# Mutating a minibinder against a glutamine amidotransferase domain

The target is a bacterial glutamine amidotransferase type-2 domain-containing protein: MAEDMIHDNCGVFGIFGAQKAAELTYFGLYALQHRGQESAGIVTSDHHRLHLYKGMGQVSEVFSNKALFAKLKGKIAVGHTRYSTTGASSLTNIQPFLITNQSKMLAVAHNGNLTNSLALKSRLEAGGAIFQTTSDSEIVLHLFARSKAEGSLGKICDAVSKLKGSYCYLFCTEDSIIAARDPWGFRPLALGRLNGHWVVASETCAFDIIGARYEREIAPGEVLEISGKGLKSEFPHKKHRHAFCIF

The starting binder is a helical, 72-residue minibinder: RRREELKELLEFFKAFFQSYGDDFDDDFNDELDDFFSSLKKDLDSDDDDDDDFRRKILKKLHKFFQKFQENQ

Co-folded model of the target and the binder:
């Protein structure tokens, strides 16, 4: 509640298909950061693997020279930046988080807070999950890994359907970006275009700095897959018939 | 205030593009240096509308971004 209002200044940014995706993400994160920025990270995909670099400090301190960008290969990128006034975060909580599941890589960046994180964590631990962070973003990765749904989009929809709270997620798969927004739409998340390439950001100032045009908001409850096949939307929370109530 | 934020933005862009200076020809680097020198003088003036000035800066910086993306 009060802690959420005081400390929730995370920014998320994603770009699909663009040359210099990592560098554009860097500028997007610069626009999203605030004074006292605690950490930053960028993950990219070259369709074969994901490449991650992250660290503590302001965006420019973390990404201090062009040699780092040469290692962040590919035209798909997702970035995260975090502001915290309560003290230094541990290196283990810096996002994006990157996992390999069944020989496929997945990364996640998160802005928001789950209200059922303790219950989900207890249930997952009882089922054998081992947690290495204190981040709510790790919960969604465990739900993804345990999902029996088809494909990355299906598994992410399944995982997200079990979450309660205010959130925006950006997932980076080997071939896509998948954005997810809570059913209440409390956290902003915008879709834009840069020279025909899709861009997603938690605030439109990230579009302005790189010259992207605002397209629309990602709707409350929307899970949007951005891939070489275009855009595909799902609304996993509306799968239940009780969603026909006036909410 | 806004002028100070624009100055910080310009210093950030300048440092970024200069770190890639070896990847561009002399004409691009000369144009970049001329651009930032011109903008620094304009930033020290209180005469312009801040929103119009920010728009002009970003428009020119987007042209450098486009050239940067096309390089390689």
């Amino acid at each position: 509640m009060a802690e959420d209002m005081i400390h929730d200044n995370c920014g998320v940014f994603g770009i699909f298909g663009a040359q210099k995706a990592a560098e554009l993400t860097y500028f997007g994160l610069y626009a999203l950061q605030h004074r006292g920025q605690e950490s930053a990270g960028i993950v990219t995909s070259d369709h074969h693997r994901l490449h991650l670099y992250k660290g503590m400090g302001q965006v420019s301190e973390v990404f201090s020279n062009k040699a780092l960008f040469a290692k962040l290969k590919g035209k798909i990128a997702v970035g995260h930046t975090r502001y915290s006034t309560t003290g230094a975060s541990s290196l283990t909580n810096i996002q994006p988080f990157l996992i390999t599941n069944q020989s496929k890589m997945l990364a996640v960046a998160h802005n928001g807070n789950l209200t059922n994180s303790l219950a989900l964590k207890s249930r997952l631990e009882a089922g054998g999950a081992i947690f290495q962070t204190t981040s709510d973003s790790e919960i969604v990765l465990h739900l993804f890994a345990r999902s029996k749904a088809e494909g990355s989009l299906g598994k992410i929809c399944d995982a997200v359907s079990k979450l309660k709270g205010s959130y925006c997620y950006l997932f980076c798969t080997e071939d896509s970006i998948i954005a997810a927004r809570d059913p209440w739409g409390f956290r902003p998340l915008a879709l834009g275009r840069l020279n025909g390439h899709w861009v997603v950001a938690s605030e439109t100032c990230a579009f302005d700095i790189i010259g992207a045009r605002y397209e629309r908001e990602i709707a409350p409850g929307e899970v949007l897959e951005i891939s070489g096949k275009g855009l595909k939307s799902e609304f996993p929370h509306k799968k239940h018939r009780h969603a026909f109530c006036i909410f | 205030r806004r002028r100070e934020e624009l100055k910080e933005l310009l210093e950030f862009f300048k440092a970024f593009f200069q770190s890639y200076g070896d990847d561009f020809d002399d004409d691009f680097n000369d144009e970049l240096d001329d651009f930032f020198s011109s903008l620094k003088k304009d930033l020290d003036s209180d005469d312009d509308d801040d929103d119009d000035f920010r728009r002009k800066i970003l428009k020119k910086l987007h042209k450098f971004f486009q050239k940067f993306q096309e390089n390689q």

The site centres on a target helix bearing Glu23, Leu24, Tyr26, Phe27 and Tyr30, flanked by target Lys66 and the stretch from Asp208 to Gly211. All structures and binding outcomes here are computed, not measured. Every mutation is in the binder, and each mutant is made from and compared with the best design so far.

1. Problem: Phe16 rests against target Glu23, Tyr26 and Phe27, and Phe65 against target Leu24, Phe27 and Ile210. What do Phe16Tyr and Phe65Val do together? Solution: They are expected to reduce affinity. No reliable binding arrangement emerges. Burying a hydroxyl or removing hydrophobic bulk could each be costly.

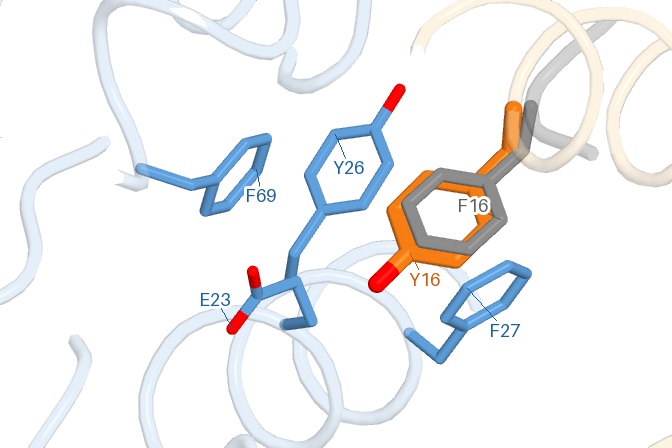
Phe16Tyr overlaid on the earlier pose, with the old side chain gray, the new one orange, and target Glu23, Tyr26, Phe27 and Phe69 blue. The close-ups each come from a single predicted structure, whose polar contacts are dashed; the text follows the consensus of the predictions, so the two can differ.

2. Problem: Near Phe65 on the binder's third helix, Phe68 touches target Lys20 and Glu23. How does Phe65Leu with Phe68Gln fare? Solution: A large drop in affinity is expected. The binder cannot be placed with confidence; perhaps glutamine covers those side chains' carbon stems less well than a ring.

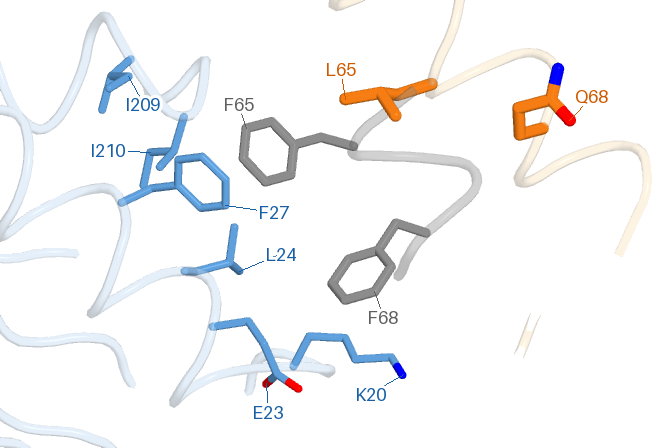
Phe65Leu and Phe68Gln overlaid on the earlier pose, with target Lys20, Glu23, Leu24, Phe27, Ile209 and Ile210.

3. Problem: Phe12, on the first helix, nestles among target Tyr26, Phe27, Tyr30 and Ser60. What follows from Phe12Gln? Solution: It is expected to reduce affinity. New contacts are uncertain, but a polar amide probably suits this aromatic cluster poorly.

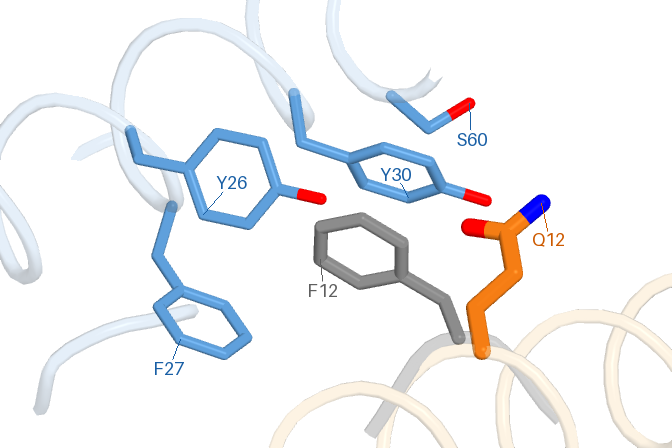
Phe12Gln overlaid on the earlier pose, with target Tyr26, Phe27, Tyr30 and Ser60.

4. Problem: Leu9 leans on target Tyr30, and Asp23 forms a salt bridge with target Lys66. What about Leu9Ile plus Asp23Tyr? Solution: Expected affinity falls, and the complex is poorly defined. Tyrosine cannot keep the charge pairing, and isoleucine's branching may also fit less well.

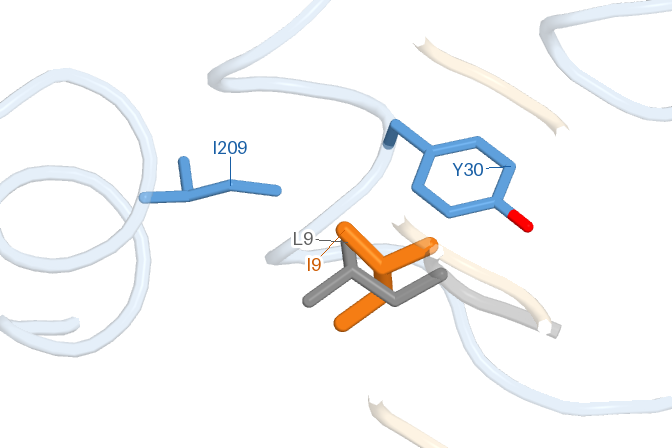
Leu9Ile beside target Tyr30 and Ile209.

5. Problem: Asp22 has no steady partner, while His62 hydrogen-bonds to the backbone of target Asp208 and Gly211 and touches target Ile210. What do Asp22Glu and His62Val do? Solution: The pair is expected to reduce affinity. No dependable structure results, though valine's inability to make those hydrogen bonds is a plausible cause.

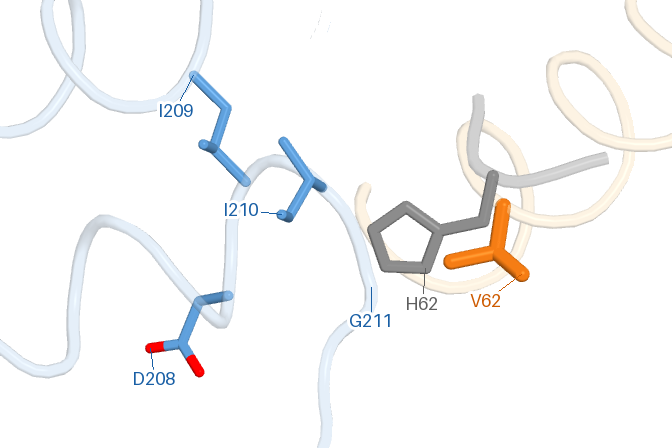
His62Val overlaid on the earlier pose, with target Asp208, Ile209, Ile210 and Gly211.

6. Problem: Tyr20 hydrogen-bonds to target Glu23 and lies against target Lys66. How does Tyr20Trp compare? Solution: Lower affinity is expected. The binder's placement is unclear; the larger ring, lacking a hydroxyl, probably cannot reproduce that bond.

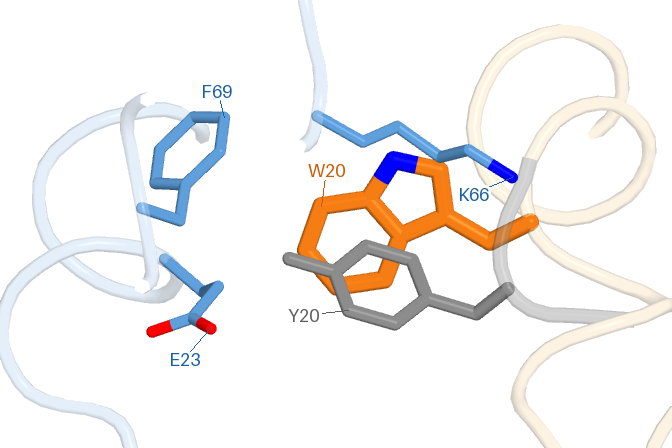
Tyr20Trp beside target Glu23, Lys66 and Phe69.

7. Problem: Phe12Tyr adds a hydroxyl to the ring lying among target Tyr26, Phe27 and Tyr30. What happens? Solution: This is expected to reduce affinity sharply, and no trustworthy arrangement appears. Taken with Phe12Gln, it suggests that this pocket disfavors polar groups.

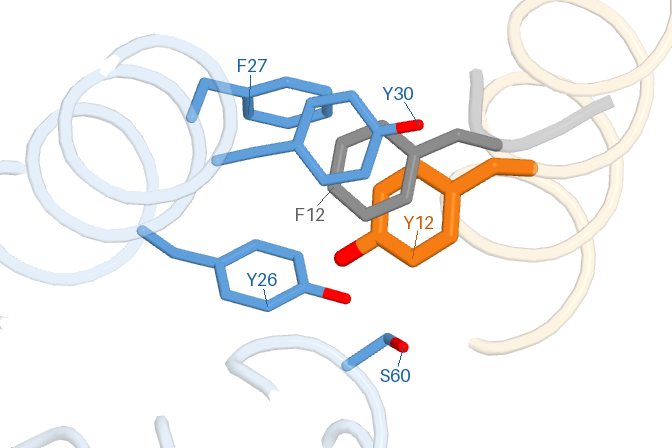
Phe12Tyr overlaid on the earlier pose, with target Tyr26, Phe27, Tyr30 and Ser60.

8. Problem: Asp52 makes no lasting target contact, whereas Phe65 meets target Leu24, Phe27 and Ile210. What comes of Asp52Glu with Phe65Leu? Solution: They are expected to enhance affinity greatly, and both carry forward. Leu65 keeps target Phe27 and Ile210, binder Phe16 gains target Phe69, and Glu52 remains unengaged. Leucine may let the helices settle closer, or glutamate may stabilize its helix. Neither is isolated, but the contrast with mutant 2 casts suspicion on Phe68Gln.

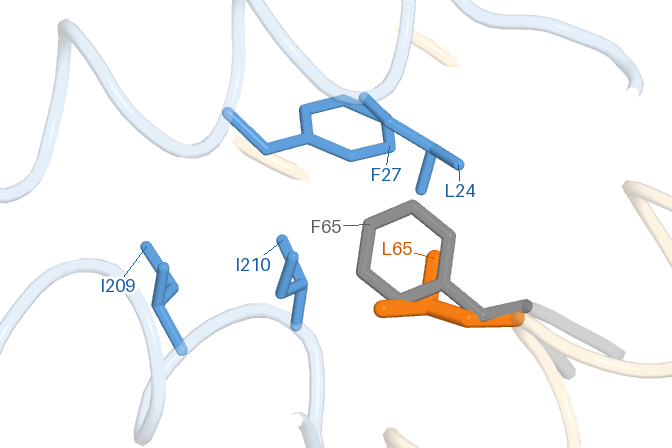
Phe65Leu beside target Leu24, Phe27, Ile209 and Ile210.

9. Problem: Phe16 now touches target Glu23, Tyr26, Phe27 and Phe69. What does Phe16Gln do? Solution: Expected affinity drops steeply. Contacts cannot be assigned, but glutamine likely leaves three aromatic rings without their nonpolar partner.

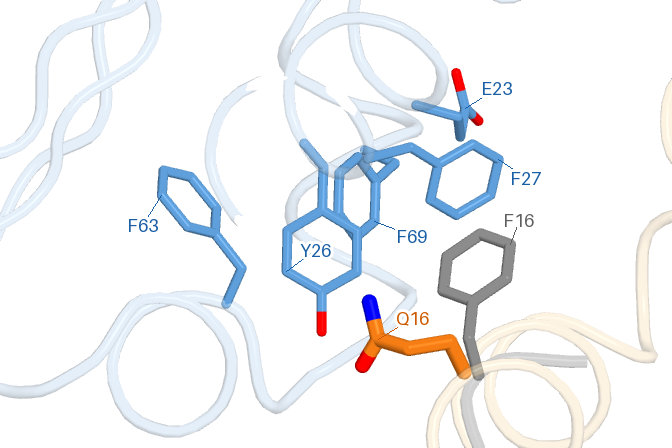
Phe16Gln overlaid on the earlier pose, with target Glu23, Tyr26, Phe27, Phe63 and Phe69.

10. Problem: Ser19, on the first helix, just grazes target Lys66. How does Ser19Met fare? Solution: It is expected to enhance affinity and is kept. Methionine reaches target Ser64, Asn65, Lys66 and Phe69, its long, flexible chain apparently covering surface that serine left open.

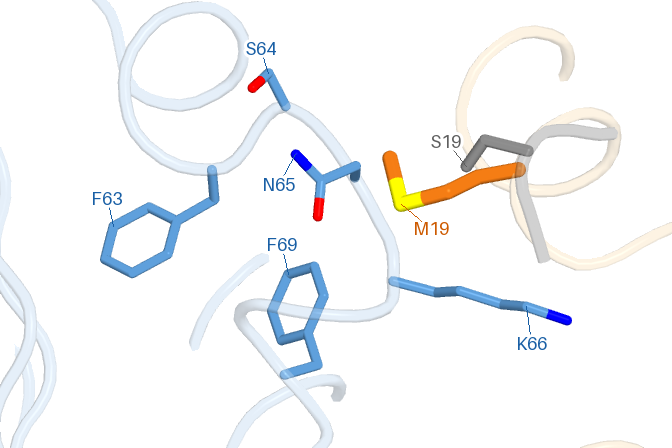
Ser19Met beside target Phe63, Ser64, Asn65, Lys66 and Phe69.

11. Problem: Leu9 now contacts target Tyr30 and Ile209, and Phe16 still adjoins target Tyr26, Phe27 and Phe69. What about Leu9Ala with Phe16Tyr? Solution: Much weaker binding is expected, with no settled geometry. Lost packing, a buried hydroxyl or both may be responsible.

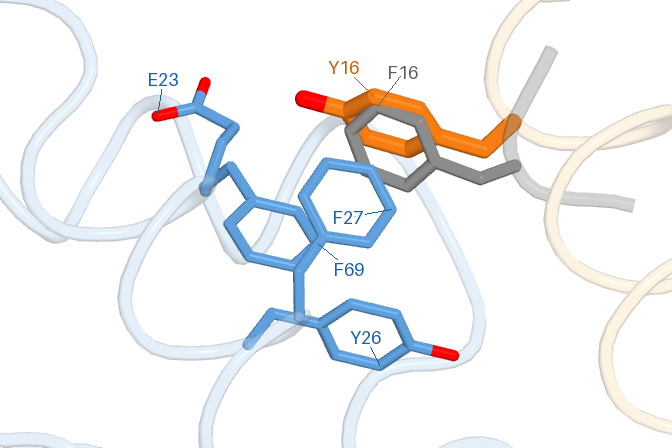
Phe16Tyr beside target Glu23, Tyr26, Phe27 and Phe69.

12. Problem: Leu9Ala and Met19Ala shorten the side chains facing target Tyr30 and the target's Ser64 loop, respectively. What results? Solution: Together they are expected to reduce affinity greatly. Ala9 keeps target Tyr30 but loses Ile209, while Ala19 makes only a backbone hydrogen bond with target Lys66. A new backbone bond between binder Asn71 and target Lys20 seemingly cannot offset the lost packing.

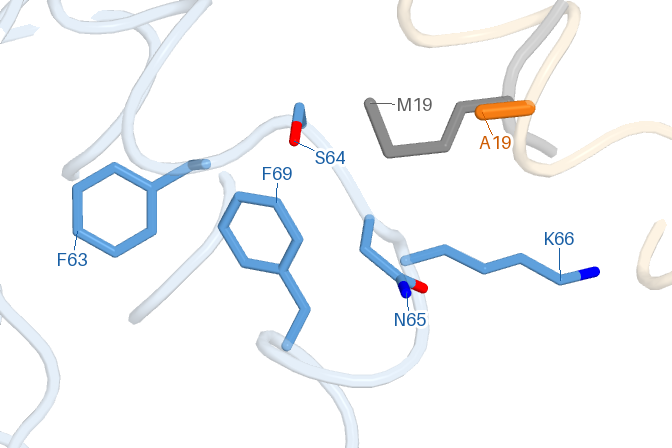
Met19Ala beside target Phe63, Ser64, Asn65, Lys66 and Phe69.

13. Problem: On the third helix, Arg54 brushes target Asp208, and Leu61 touches target Phe27 and Ile209. What do Arg54Met and Leu61Phe do? Solution: Affinity is expected to decline. Met54 finds no steady partner, Phe61 keeps only target Phe27, and binder Leu9 and Met19 lose target Ile209 and Lys66, respectively. Removing a positive charge near aspartate, or crowding by the ring, might explain this.

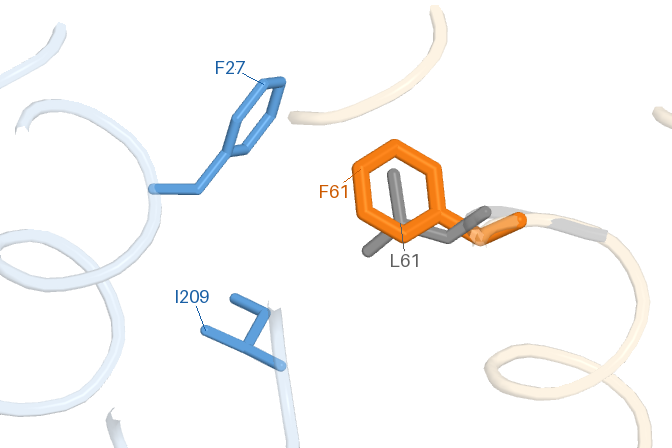
Leu61Phe beside target Phe27 and Ile209.

14. Problem: Leu61 spans target Phe27 and Ile209, while Lys67 has no stable target contact. How does Leu61Ile with Lys67Leu compare? Solution: The pair is expected to enhance affinity and is retained. Ile61 touches only target Phe27, Leu67 stays unengaged, and binder Leu9 loses target Ile209. These contacts do not explain the gain.

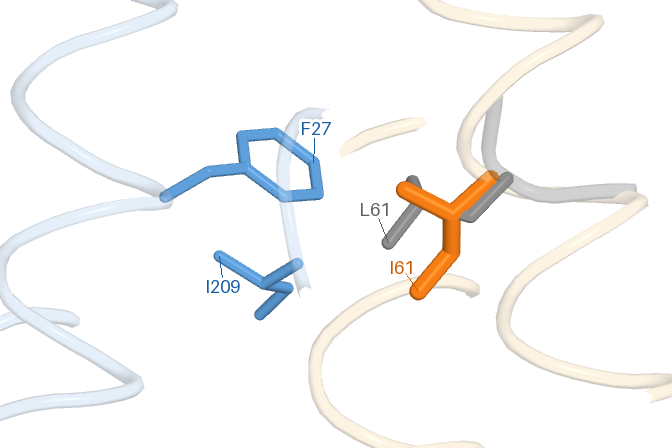
Leu61Ile beside target Phe27 and Ile209.

15. Problem: Phe16 sits among target Glu23, Tyr26, Phe27 and Phe69; Ser38, on the second helix, has no steady target partner. What follows from Phe16Tyr with Ser38Ala? Solution: A large loss of affinity is expected. Tyr16 keeps the same neighbours and Ala38 gains none, but binder Tyr20 loses its hydrogen bond to target Glu23. The added hydroxyl may disturb that glutamate. All three mutants carrying Phe16Tyr fare worse, although none tests it alone.

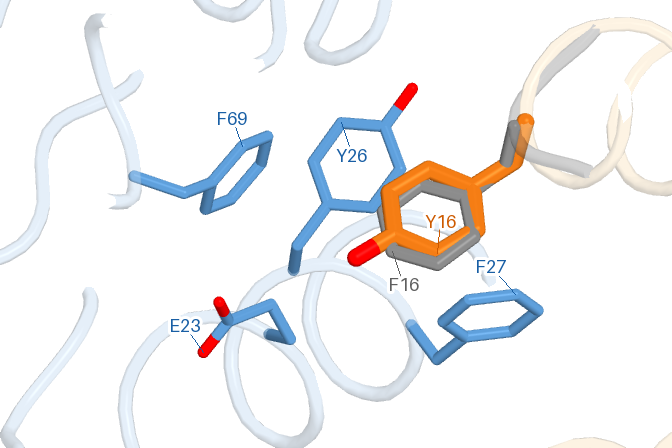
Phe16Tyr beside target Glu23, Tyr26, Phe27 and Phe69.

The best design overall is mutant 14, which carries Ser19Met, Asp52Glu, Leu61Ile, Phe65Leu and Lys67Leu and is expected to bind far more strongly than the start: RRREELKELLEFFKAFFQMYGDDFDDDFNDELDDFFSSLKKDLDSDDDDDDEFRRKILKKIHKFLQLFQENQ

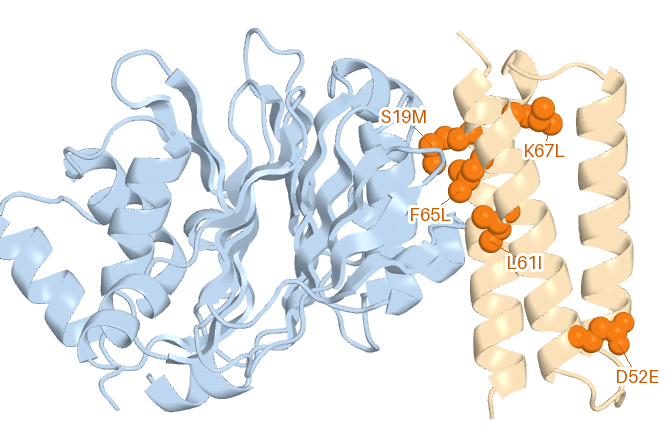
The final complex, with the target pale blue, the binder pale orange and side chains that differ from the start as orange spheres.

Against this target, the predictions favor phenylalanine at binder positions 12 and 16, facing the aromatic patch around target Phe27, and a long nonpolar side chain such as methionine at 19. Around that core they favor keeping binder Tyr20 for target Glu23 and, on evidence from paired mutations, binder Leu9, Asp23, Arg54, His62 and Phe68. In the final model, Asp23 and Arg54 form salt bridges with target Lys66 and Asp208, respectively. Medium-sized aliphatic residues appear to suit binder positions 61 and 65, though each gain comes with a second mutation. The predictions disfavor hydroxyls or amides at 12 and 16, tryptophan at 20, and trimming 9 and 19 together to alanine.